# An antibody Fv against a Nocardia ABM domain-containing protein

The target, an ABM domain-containing protein from Nocardia, has the sequence MSTLTLNVRFAAKPGREAELREVLQEMIEPTLAEHGCLGYELYLHPTDPSRVVLLEEWVDADALAAHFETPHLKQCAAALDDILVEPFQLRRFTEI

The starting antibody Fv has the sequence VH: QVQLQESGPGLVKPSQTLSLTCTVSGYSDPSLFAVNWIRQHPGKGLEWIGYIISERNTNYNPSLKSRVTISRDTSKNQFSLKLSSVTAADTAVYYCARLLVIEEYWGQGTLVTVSS VL: DVVMTQSPLSLPVTLGQPASISCRSSQSLQMSRGYNFLEWFQQRPGQSPRLLIYGASILKSGVPDRFSGSGSGTDFTLKISRVEAEDVGVYYCYQDLQLPYTFGQGTKLEIK

Predicted structure:
């Protein structure tokens, strides 16, 4: 299988937690409409509002790379530059 | 730290193919790295040539589309620009660049002169 | 193609004085939630361009706060509140909403 499953971790600056969640929520609908997006789910940490995770599934690496050139991703990335305490952390997983 | 560096011949004869390489270092996940090629004519402004996301996902400026090919070799973290049938109008400084605002990087630029 | 038109193309300025550069796009660069796909780049003599401002008005980390951007839709402005010697160079507006991506002609800022 050549599908990609991603866990992307975000950490908001203090006071920017709700803004982080809103920015990422706005990504869901347009990302699910992209060719090759198989899943795009946002998860909140139960006790730490600064921590947010996206679980993403993409048909292949080309689909994921194209995602980074969409207007909705570019808008999100611009917002995140000021919101995040550190760059997001992307981990790729393979099925066993 | 991420660095981009252009390389290739500085002099190309008219009607030949201009060929440049962009080498990326310090970036560990090439599947996330899309590259733009941009040129700057002497005494003039910047012109976007095109980008490559993957071997099958490229976009070119329509003004150059018939003559330009951008490709990548992820095993070497390298991207190439080929521009065919060059004329003196193609004399410029050529840049490779990552232009996502959270990940903005430019190469140093390389001057290519098209002259007999 | 989205045509980006800068004014002025040459801008001589006295040290310590303000500077203002206009950029107009032939089509709106604004999308959902009001974000504008308009960036300002600075190119110092002999150097590669660098990003100053994105989203029309958001200052890139590490850029001095004497730089500011404003505008929306089709009309945008870059301002320098107090020009310093290191500000000499060419300034470009740039859009990456619609392919092909396009730059303005550039504004050359010089100290007079």
């Amino acid at each position: 299988m050549s599908t990609l499953t991603l866990n992307v971790r975000f950490a908001a600056k203090p006071g920017r937690e709700a803004e982080l969640r809103e920015v990422l929520q706005e990504m869901i609908e347009p990302t699910l409409a992209e060719h090759g997006c198989l899943g795009y789910e946002l998860y909140l940490h139960p006790t730490d509002p600064s921590r947010v995770v996206l679980l993403e599934e993409w048909v292949d690496a080309d689909a994921l790379a194209a995602h980074f050139e969409t207007p909705h991703l570019k808008q999100c990335a611009a917002a995140l530059d000021d919101i995040l305490v550190e760059p997001f952390q992307l981990r790729r997983f393979t099925e066993i | 730290q991420v660095q981009l560096q252009e390389s290739g011949p500085g002099l190309v004869k008219p009607s030949q193919t201009l060929s440049l390489t962009c080498t990326v270092s310090g970036y560990s996940d090439p599947s996330l790295f899309a590259v733009n090629w941009i040129r700057q004519h002497p005494g003039k402004g910047l012109e976007w040539i095109g980008y490559i996301i993957s071997e099958r996902n490229t976009n070119y400026n329509p003004s150059l589309k018939s003559r330009v090919t951008i490709s990548r070799d992820t095993s070497k973290n390298q991207f190439s620009l080929k521009l065919s049938s060059v004329t003196a109008a193609d004399t410029a400084v050529y840049y490779c660049a990552r232009l996502l605002v959270i990940e903005e990087y430019w190469g140093q630029g390389t001057l290519v002169t098209v002259s007999s | 193609d989205v045509v980006m038109t800068q004014s002025p193309l040459s801008l001589p300025v006295t040290l310590g004085q303000p500077a203002s550069i206009s950029c107009r796009s032939s089509q709106s660069l604004q999308m959902s939630r009001g974000y504008n796909f308009l960036e300002w780049f600075q190119q110092r003599p002999g150097q590669s361009p660098r990003l100053l401002i994105y989203g029309a008005s958001i200052l890139k980390s590490g850029v001095p706060d004497r730089f500011s951007g404003s505008g929306s839709g089709t009309d945008f402005t870059l301002k320098i509140s107090r020009v310093e010697a290191e500000d000499v160079g060419v300034y470009y507006c740039y859009q990456d909403l619609q392919l092909p991506y396009t730059f303005g002609q550039g504004t050359k800022l010089e100290i007079k």

The site is mainly a helical stretch of the target from D62 to D82, flanked by E26, F88, L90 and R92. It mixes nonpolar side chains such as F68, P71 and A78 with charged ones such as E69, K74 and D81.

Antibody residues are labelled VH or VL and numbered sequentially along each chain; unlabelled residues belong to the target. Each trial modifies the reference, the best design so far. All structures and effects on binding are computed estimates, not measurements.

## Trial 1: VH I53->K + VH L100->P + VL K60->Y

VH I53 rests on A65, A66 and E69, VH L100 lies against L73, K74 and A77, and VL K60 forms a salt bridge with D81. Predicted affinity falls, and the starting design remains the reference. The variant has no reliable pose, so the lost nonpolar packing and the lost charge are both only possible causes.

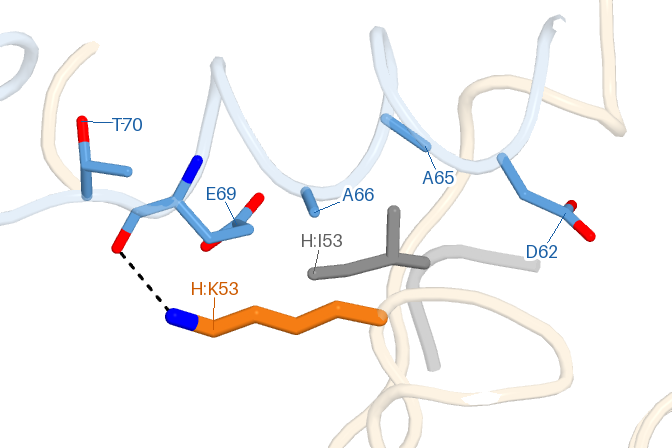
VH I53->K near A65, A66 and E69, with the old side chain gray, the new one orange and target residues blue. Only one of the repeated predictions is pictured each time, with dashes for its possible hydrogen bonds; the discussion ignores those that don't recur across predictions.

## Trial 2: VH D29->G + VH L32->F + VL F37->M

VH D29 pairs with R92, VH L32 touches L64 and L90, and VL F37 covers P71 and K74. In this variant the modelled interaction weakens, and the reference stays. Its placement is uncertain, and the effects of removing a charge and reshaping two nonpolar side chains cannot be separated.

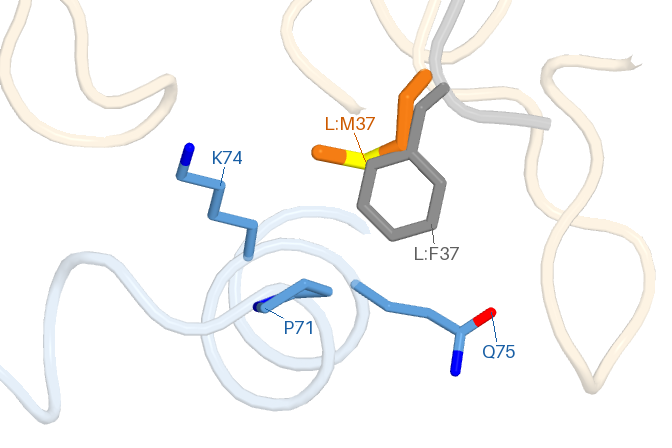
VL F37->M near P71, K74 and Q75.

## Trial 3: VL M31->F

VL M31, in CDR-L1, touches only P71. Against the reference, the variant is predicted to bind more strongly, and it takes over. The phenylalanine spans P71, H72 and Q75, probably because a flat ring covers this helical surface better than a thin, flexible chain. Elsewhere VH A34 meets E69, while VH Y51 leaves it and hydrogen bonds to R92 and D62 disappear.

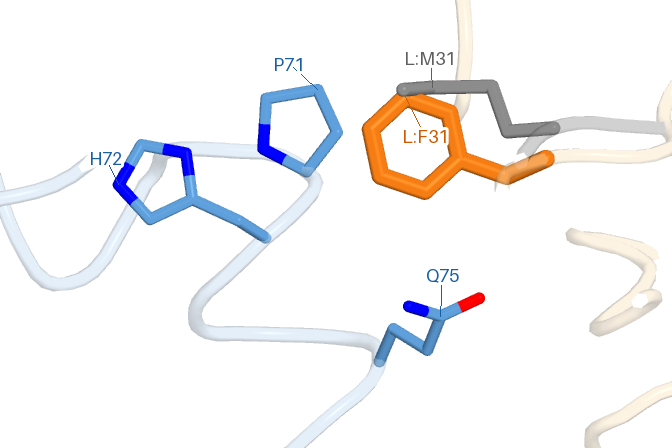
VL M31->F near P71, H72 and Q75.

## Trial 4: VL Y101->R

VL Y101, in CDR-L3, hydrogen-bonds to K74. With this replacement, binding is expected to strengthen, and the arginine is carried forward. It sits near the like charge of K74, and VH I102 loses touch with A77, so these contacts do not explain the gain.

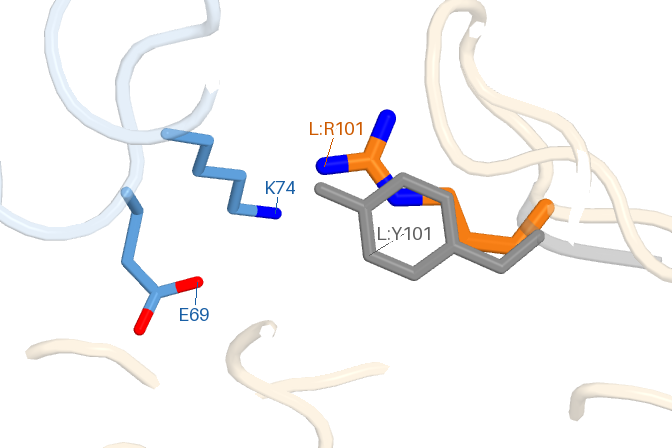
VL Y101->R near E69 and K74.

## Trial 5: VH L99->P + VL F31->Y + VL G34->Y

VH L99 grazes K74, VL G34 grazes Q75, and VL F31 covers P71, H72 and Q75. Computed affinity drops, and the set is discarded. VL Y31 keeps the ring's contacts and adds a hydrogen bond to the H72 backbone, but the other new residues make no lasting contact. VL R33 loses E26 and its packing on Q75, perhaps because replacing the adjacent glycine distorts the loop.

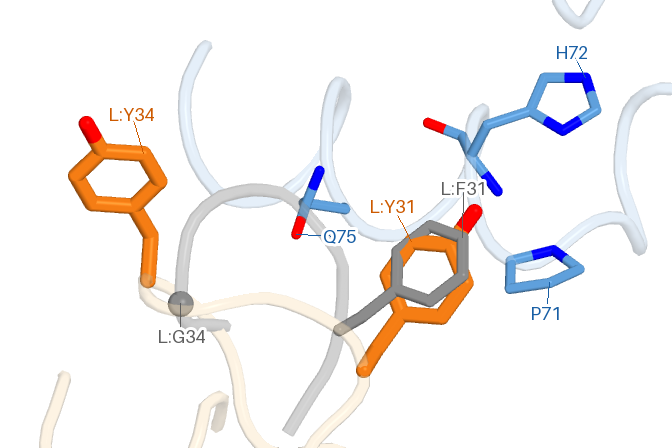
VL F31->Y + VL G34->Y near P71, H72 and Q75.

## Trial 6: VH L32->M + VL F31->K + VL D96->W

VH L32 now lies on L64, A65 and F68, VL F31 covers the P71 patch, and VL D96 pairs with K74. The predicted interaction is greatly weakened, so the reference holds. No dependable pose emerges; losing both the ring and the counter-charge for K74 is a plausible cause.

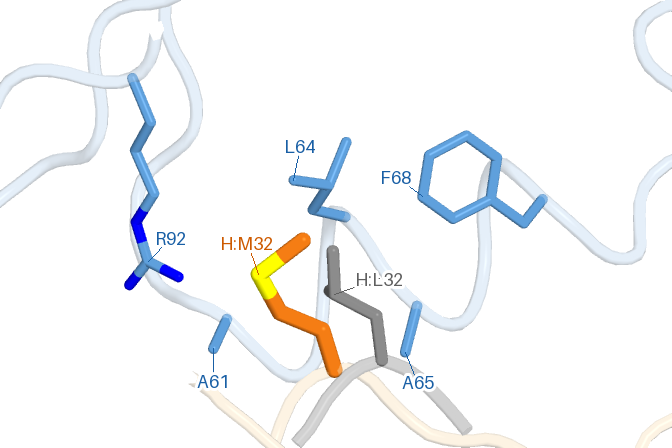
VH L32->M near L64, A65 and F68.

## Trial 7: VL Y35->W

VL Y35 sits against Q75 and A78. The variant is modelled as weaker than the reference and is set aside. Tryptophan touches the same residues, and VH regains hydrogen bonds to R92 and D62, but VL R33 no longer packs against Q75. The larger ring may crowd its neighbour without covering anything new.

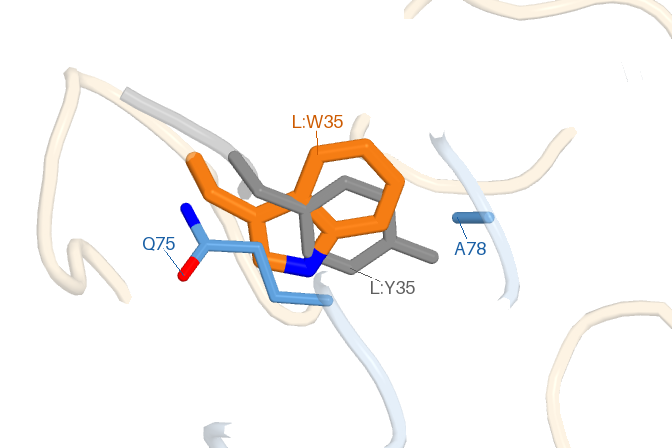
VL Y35->W near Q75 and A78.

## Trial 8: VH L32->V + VL F31->N + VL F37->S

VH L32 contacts L64, A65 and F68, while VL F31 and VL F37 share P71. With these replacements, binding is expected to weaken sharply, and none is kept. The complex cannot be placed with confidence. All three side chains shrink, which probably strips away much of the nonpolar contact.

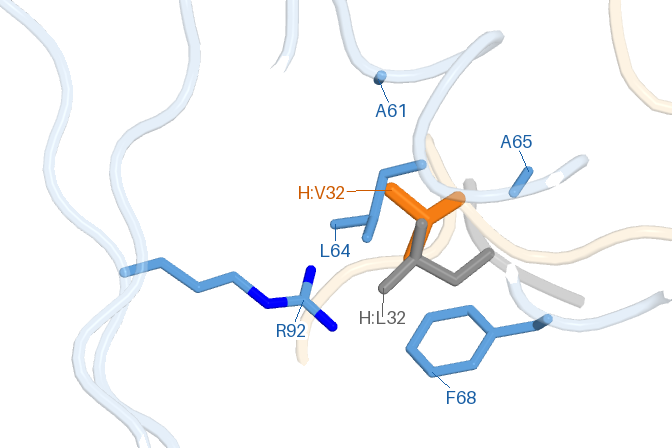
VH L32->V near L64, A65 and F68.

## Trial 9: VH L32->V + VH R98->E

VH L32 lies on the patch around L64, and VH R98 forms a salt bridge with E69. Predicted affinity falls steeply, leaving the reference unchanged. The shorter valine makes no steady contact, and the glutamate lies near E69. Lost packing and repulsion between the acids probably both contribute.

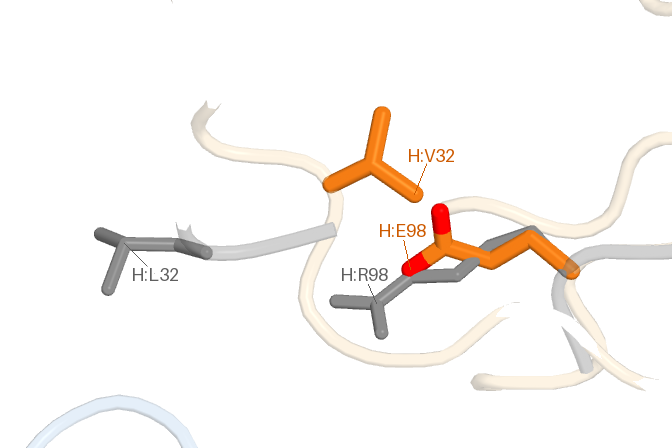
VH L32->V + VH R98->E, with the old binder laid onto the new pose and no target residue close enough to draw.

## Trial 10: VH D29->I + VH L100->Y + VH V101->L

VH D29 pairs with R92; in CDR-H3, VH L100 touches K74, and VH V101 touches K74 and A78. The modelled interaction strengthens, and this variant becomes the reference. VH Y100 lies against F68, E69 and K74 and hydrogen-bonds to the F68 backbone. VH L101 only brushes the helix, and VH I29 has no steady partner. The tyrosine's reach may outweigh the lost salt bridge, though its share is not isolated.

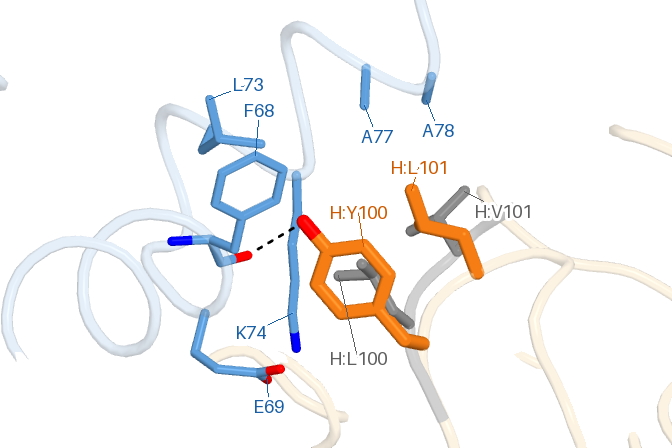
VH L100->Y + VH V101->L near F68, E69, K74 and A78.

## Trial 11: VL R33->I + VL G34->Y

VL R33 touches V23, pairs with E26 and makes a backbone hydrogen bond with Q75, which VL G34 grazes. Against the reference, predicted binding is far weaker, and the pair is dropped. Neither new residue holds the target, the pose shifts, and VH L32 and VL Y35 lose contacts too. The arginine's charge, the glycine's flexibility or both may keep this loop seated.

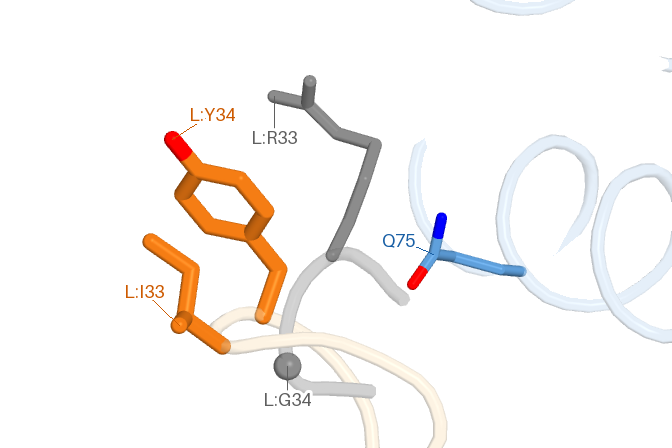
VL R33->I + VL G34->Y near Q75, with the old binder laid onto the new pose.

## Trial 12: VH Y100->L + VH L101->I + VL Y35->N

VH Y100 engages F68, E69 and K74, VH L101 brushes K74, A77 and A78, and VL Y35 holds Q75 and A78. Once these are replaced, binding is expected to weaken greatly, so the reference stands. No trustworthy pose is found, possibly because each chain gives up an aromatic contact.

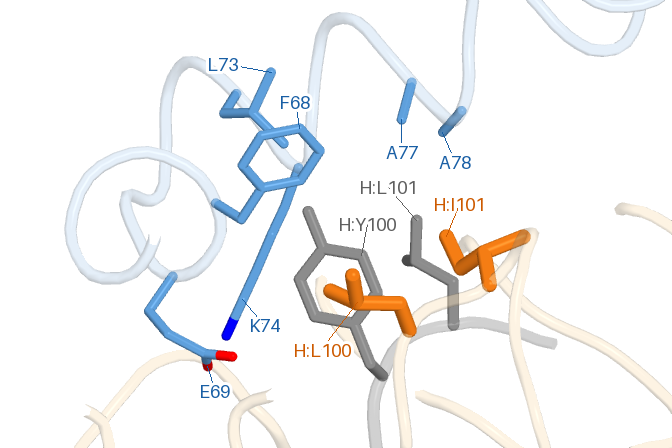
VH Y100->L + VH L101->I near F68, E69, K74 and A78.

## Trial 13: VH Y100->E + VH L101->I + VL F31->V

VH Y100 and VH L101 face the stretch from F68 to A78, and VL F31 covers P71, H72 and Q75. Computed affinity drops sharply, and the reference is retained. The pose is unresolved, but two rings are gone, and the glutamate could be repelled by E69.

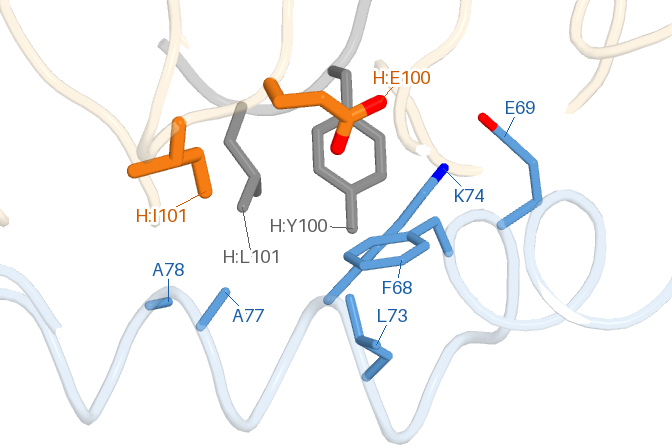
VH Y100->E + VH L101->I near F68, E69 and K74.

## Trial 14: VH R98->L + VH Y100->L + VL F37->Y

VH R98 and VH Y100 both contact E69, and VL F37 touches P71, K74 and Q75. The predicted interaction is much weakened, and the variant is discarded. Without a credible pose, the cause could be the lost partners of E69, the added hydroxyl at VL 37 or both.

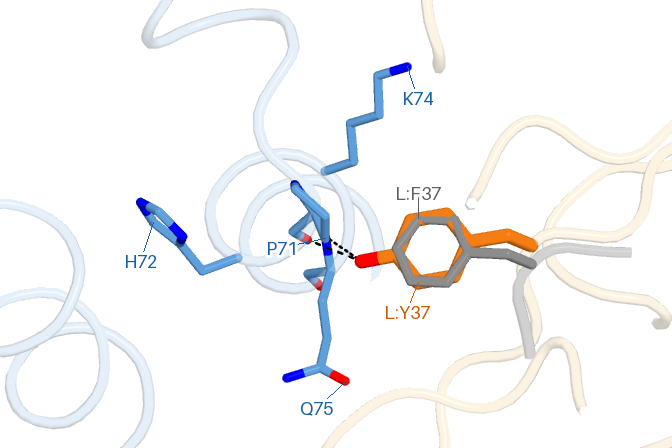
VL F37->Y near P71, K74 and Q75.

## Trial 15: VL F31->T + VL S32->T + VL F37->W

VL F31 and VL F37 share P71 and Q75, and VL S32 hydrogen-bonds to Q75. The variant is modelled as far weaker than the reference, which stays. Its binding mode is uncertain. Removing one ring while enlarging the other may spoil the fit of CDR-L1 to the helix.

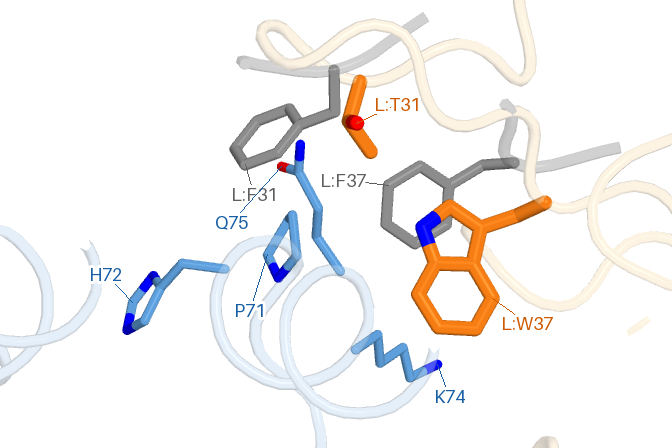
VL F37->W + VL F31->T near P71, H72, K74 and Q75.

## Trial 16: VH L99->S + VL I58->K

Neither VH L99 nor VL I58, in CDR-L2, has a steady target contact. With these replacements, binding is expected to strengthen, and both are carried forward. VL K58 lies along A78 and forms a salt bridge with D82, while VH S99 grazes E69. VH L101 settles against F68, L73 and A77, although VH Y100 loses its hydrogen bond and its contact with E69. The new charge pair and the repacking could each help.

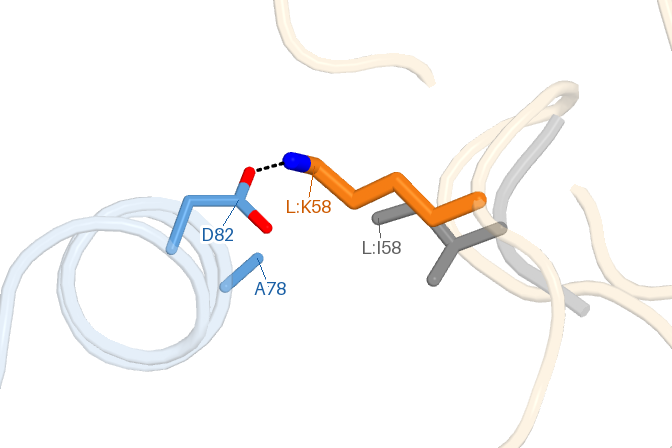
VL I58->K near A78 and D82.

## Trial 17: VH V35->I + VH I102->T + VH E104->R

VH I102 rests on A77, A78 and D81; VH V35 and VH E104 have no regular target partner. Predicted affinity rises, giving a new reference. VH T102 keeps both alanines and hydrogen-bonds to D81, against which VL Y54 also packs. Threonine's methyl and hydroxyl plausibly suit this partly polar spot. The other two replacements stay out of contact but may act indirectly.

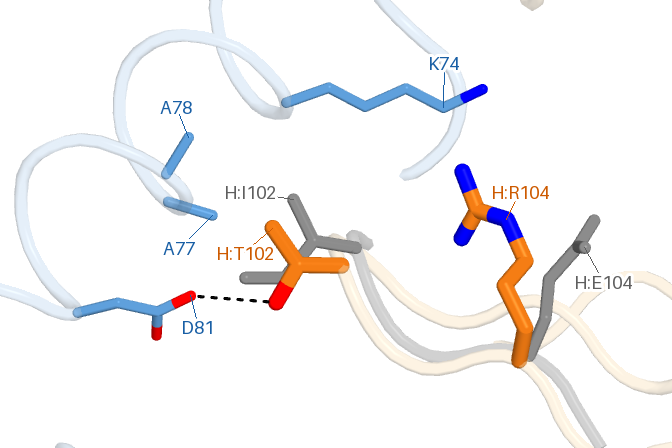
VH I102->T + VH E104->R near A77, A78 and D81.

## Trial 18: VH Y100->L + VL F31->G

VH Y100 now packs only against F68, and VL F31 covers P71, H72 and Q75. In this variant the modelled interaction weakens, and neither replacement is kept. Leucine still reaches F68, but glycine merely grazes Q75, and VL S32 and VL R33 lose their hydrogen bonds to it. This suggests that the VL ring also steadies its loop.

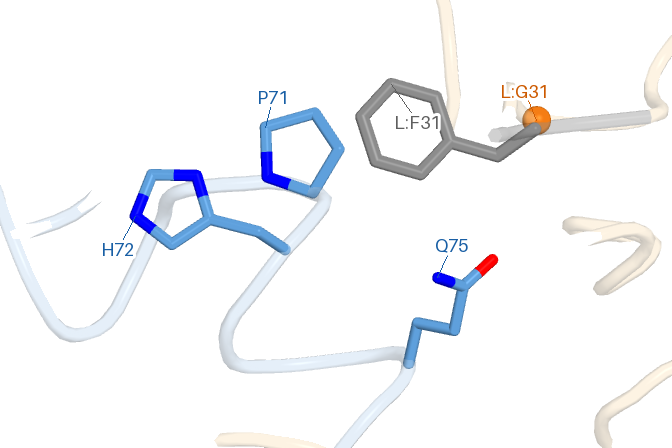
VL F31->G near P71, H72 and Q75.

## What the target wants from a binder

The best design comes from trial 17 and combines the replacements of trials 3, 4, 10, 16 and 17. It has a confidently modelled interface and is predicted to bind far better than the start.

Its sequence is VH: QVQLQESGPGLVKPSQTLSLTCTVSGYSIPSLFAINWIRQHPGKGLEWIGYIISERNTNYNPSLKSRVTISRDTSKNQFSLKLSSVTAADTAVYYCARSYLTERYWGQGTLVTVSS VL: DVVMTQSPLSLPVTLGQPASISCRSSQSLQFSRGYNFLEWFQQRPGQSPRLLIYGASKLKSGVPDRFSGSGSGTDFTLKISRVEAEDVGVYYCYQDLQLPRTFGQGTKLEIK

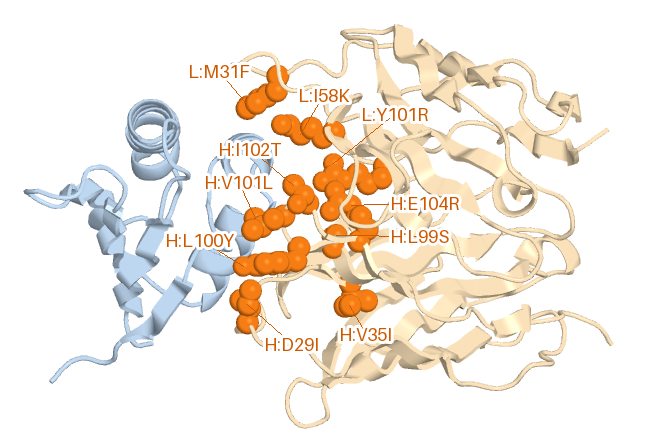
The whole final complex, with the target pale blue, the binder pale orange and side chains that differ from the start as orange spheres.

The predictions favor aromatic cover from P71 to A78: phenylalanine at VL 31 and VL 37, and tyrosine at VL 35. Around L64, F68 and L73 they favor VH L32, VH Y100 and VH L101, with a small polar residue, VH T102, where the surface meets D81.

They also favor complementary charges: VL R33 for E26, VH R56 for D62, VL K58 for D82 and VL D96 for K74. In the final model VL R101 pairs with E69, which may offset its closeness to K74.

The changes to avoid are a small or non-aromatic residue at VL 31, tryptophan at VL 35, tyrosine in place of VL G34, a shorter side chain at VH 32 and acids facing E69. Of these, only the tryptophan was tested alone, so the rest are inferences from combined replacements.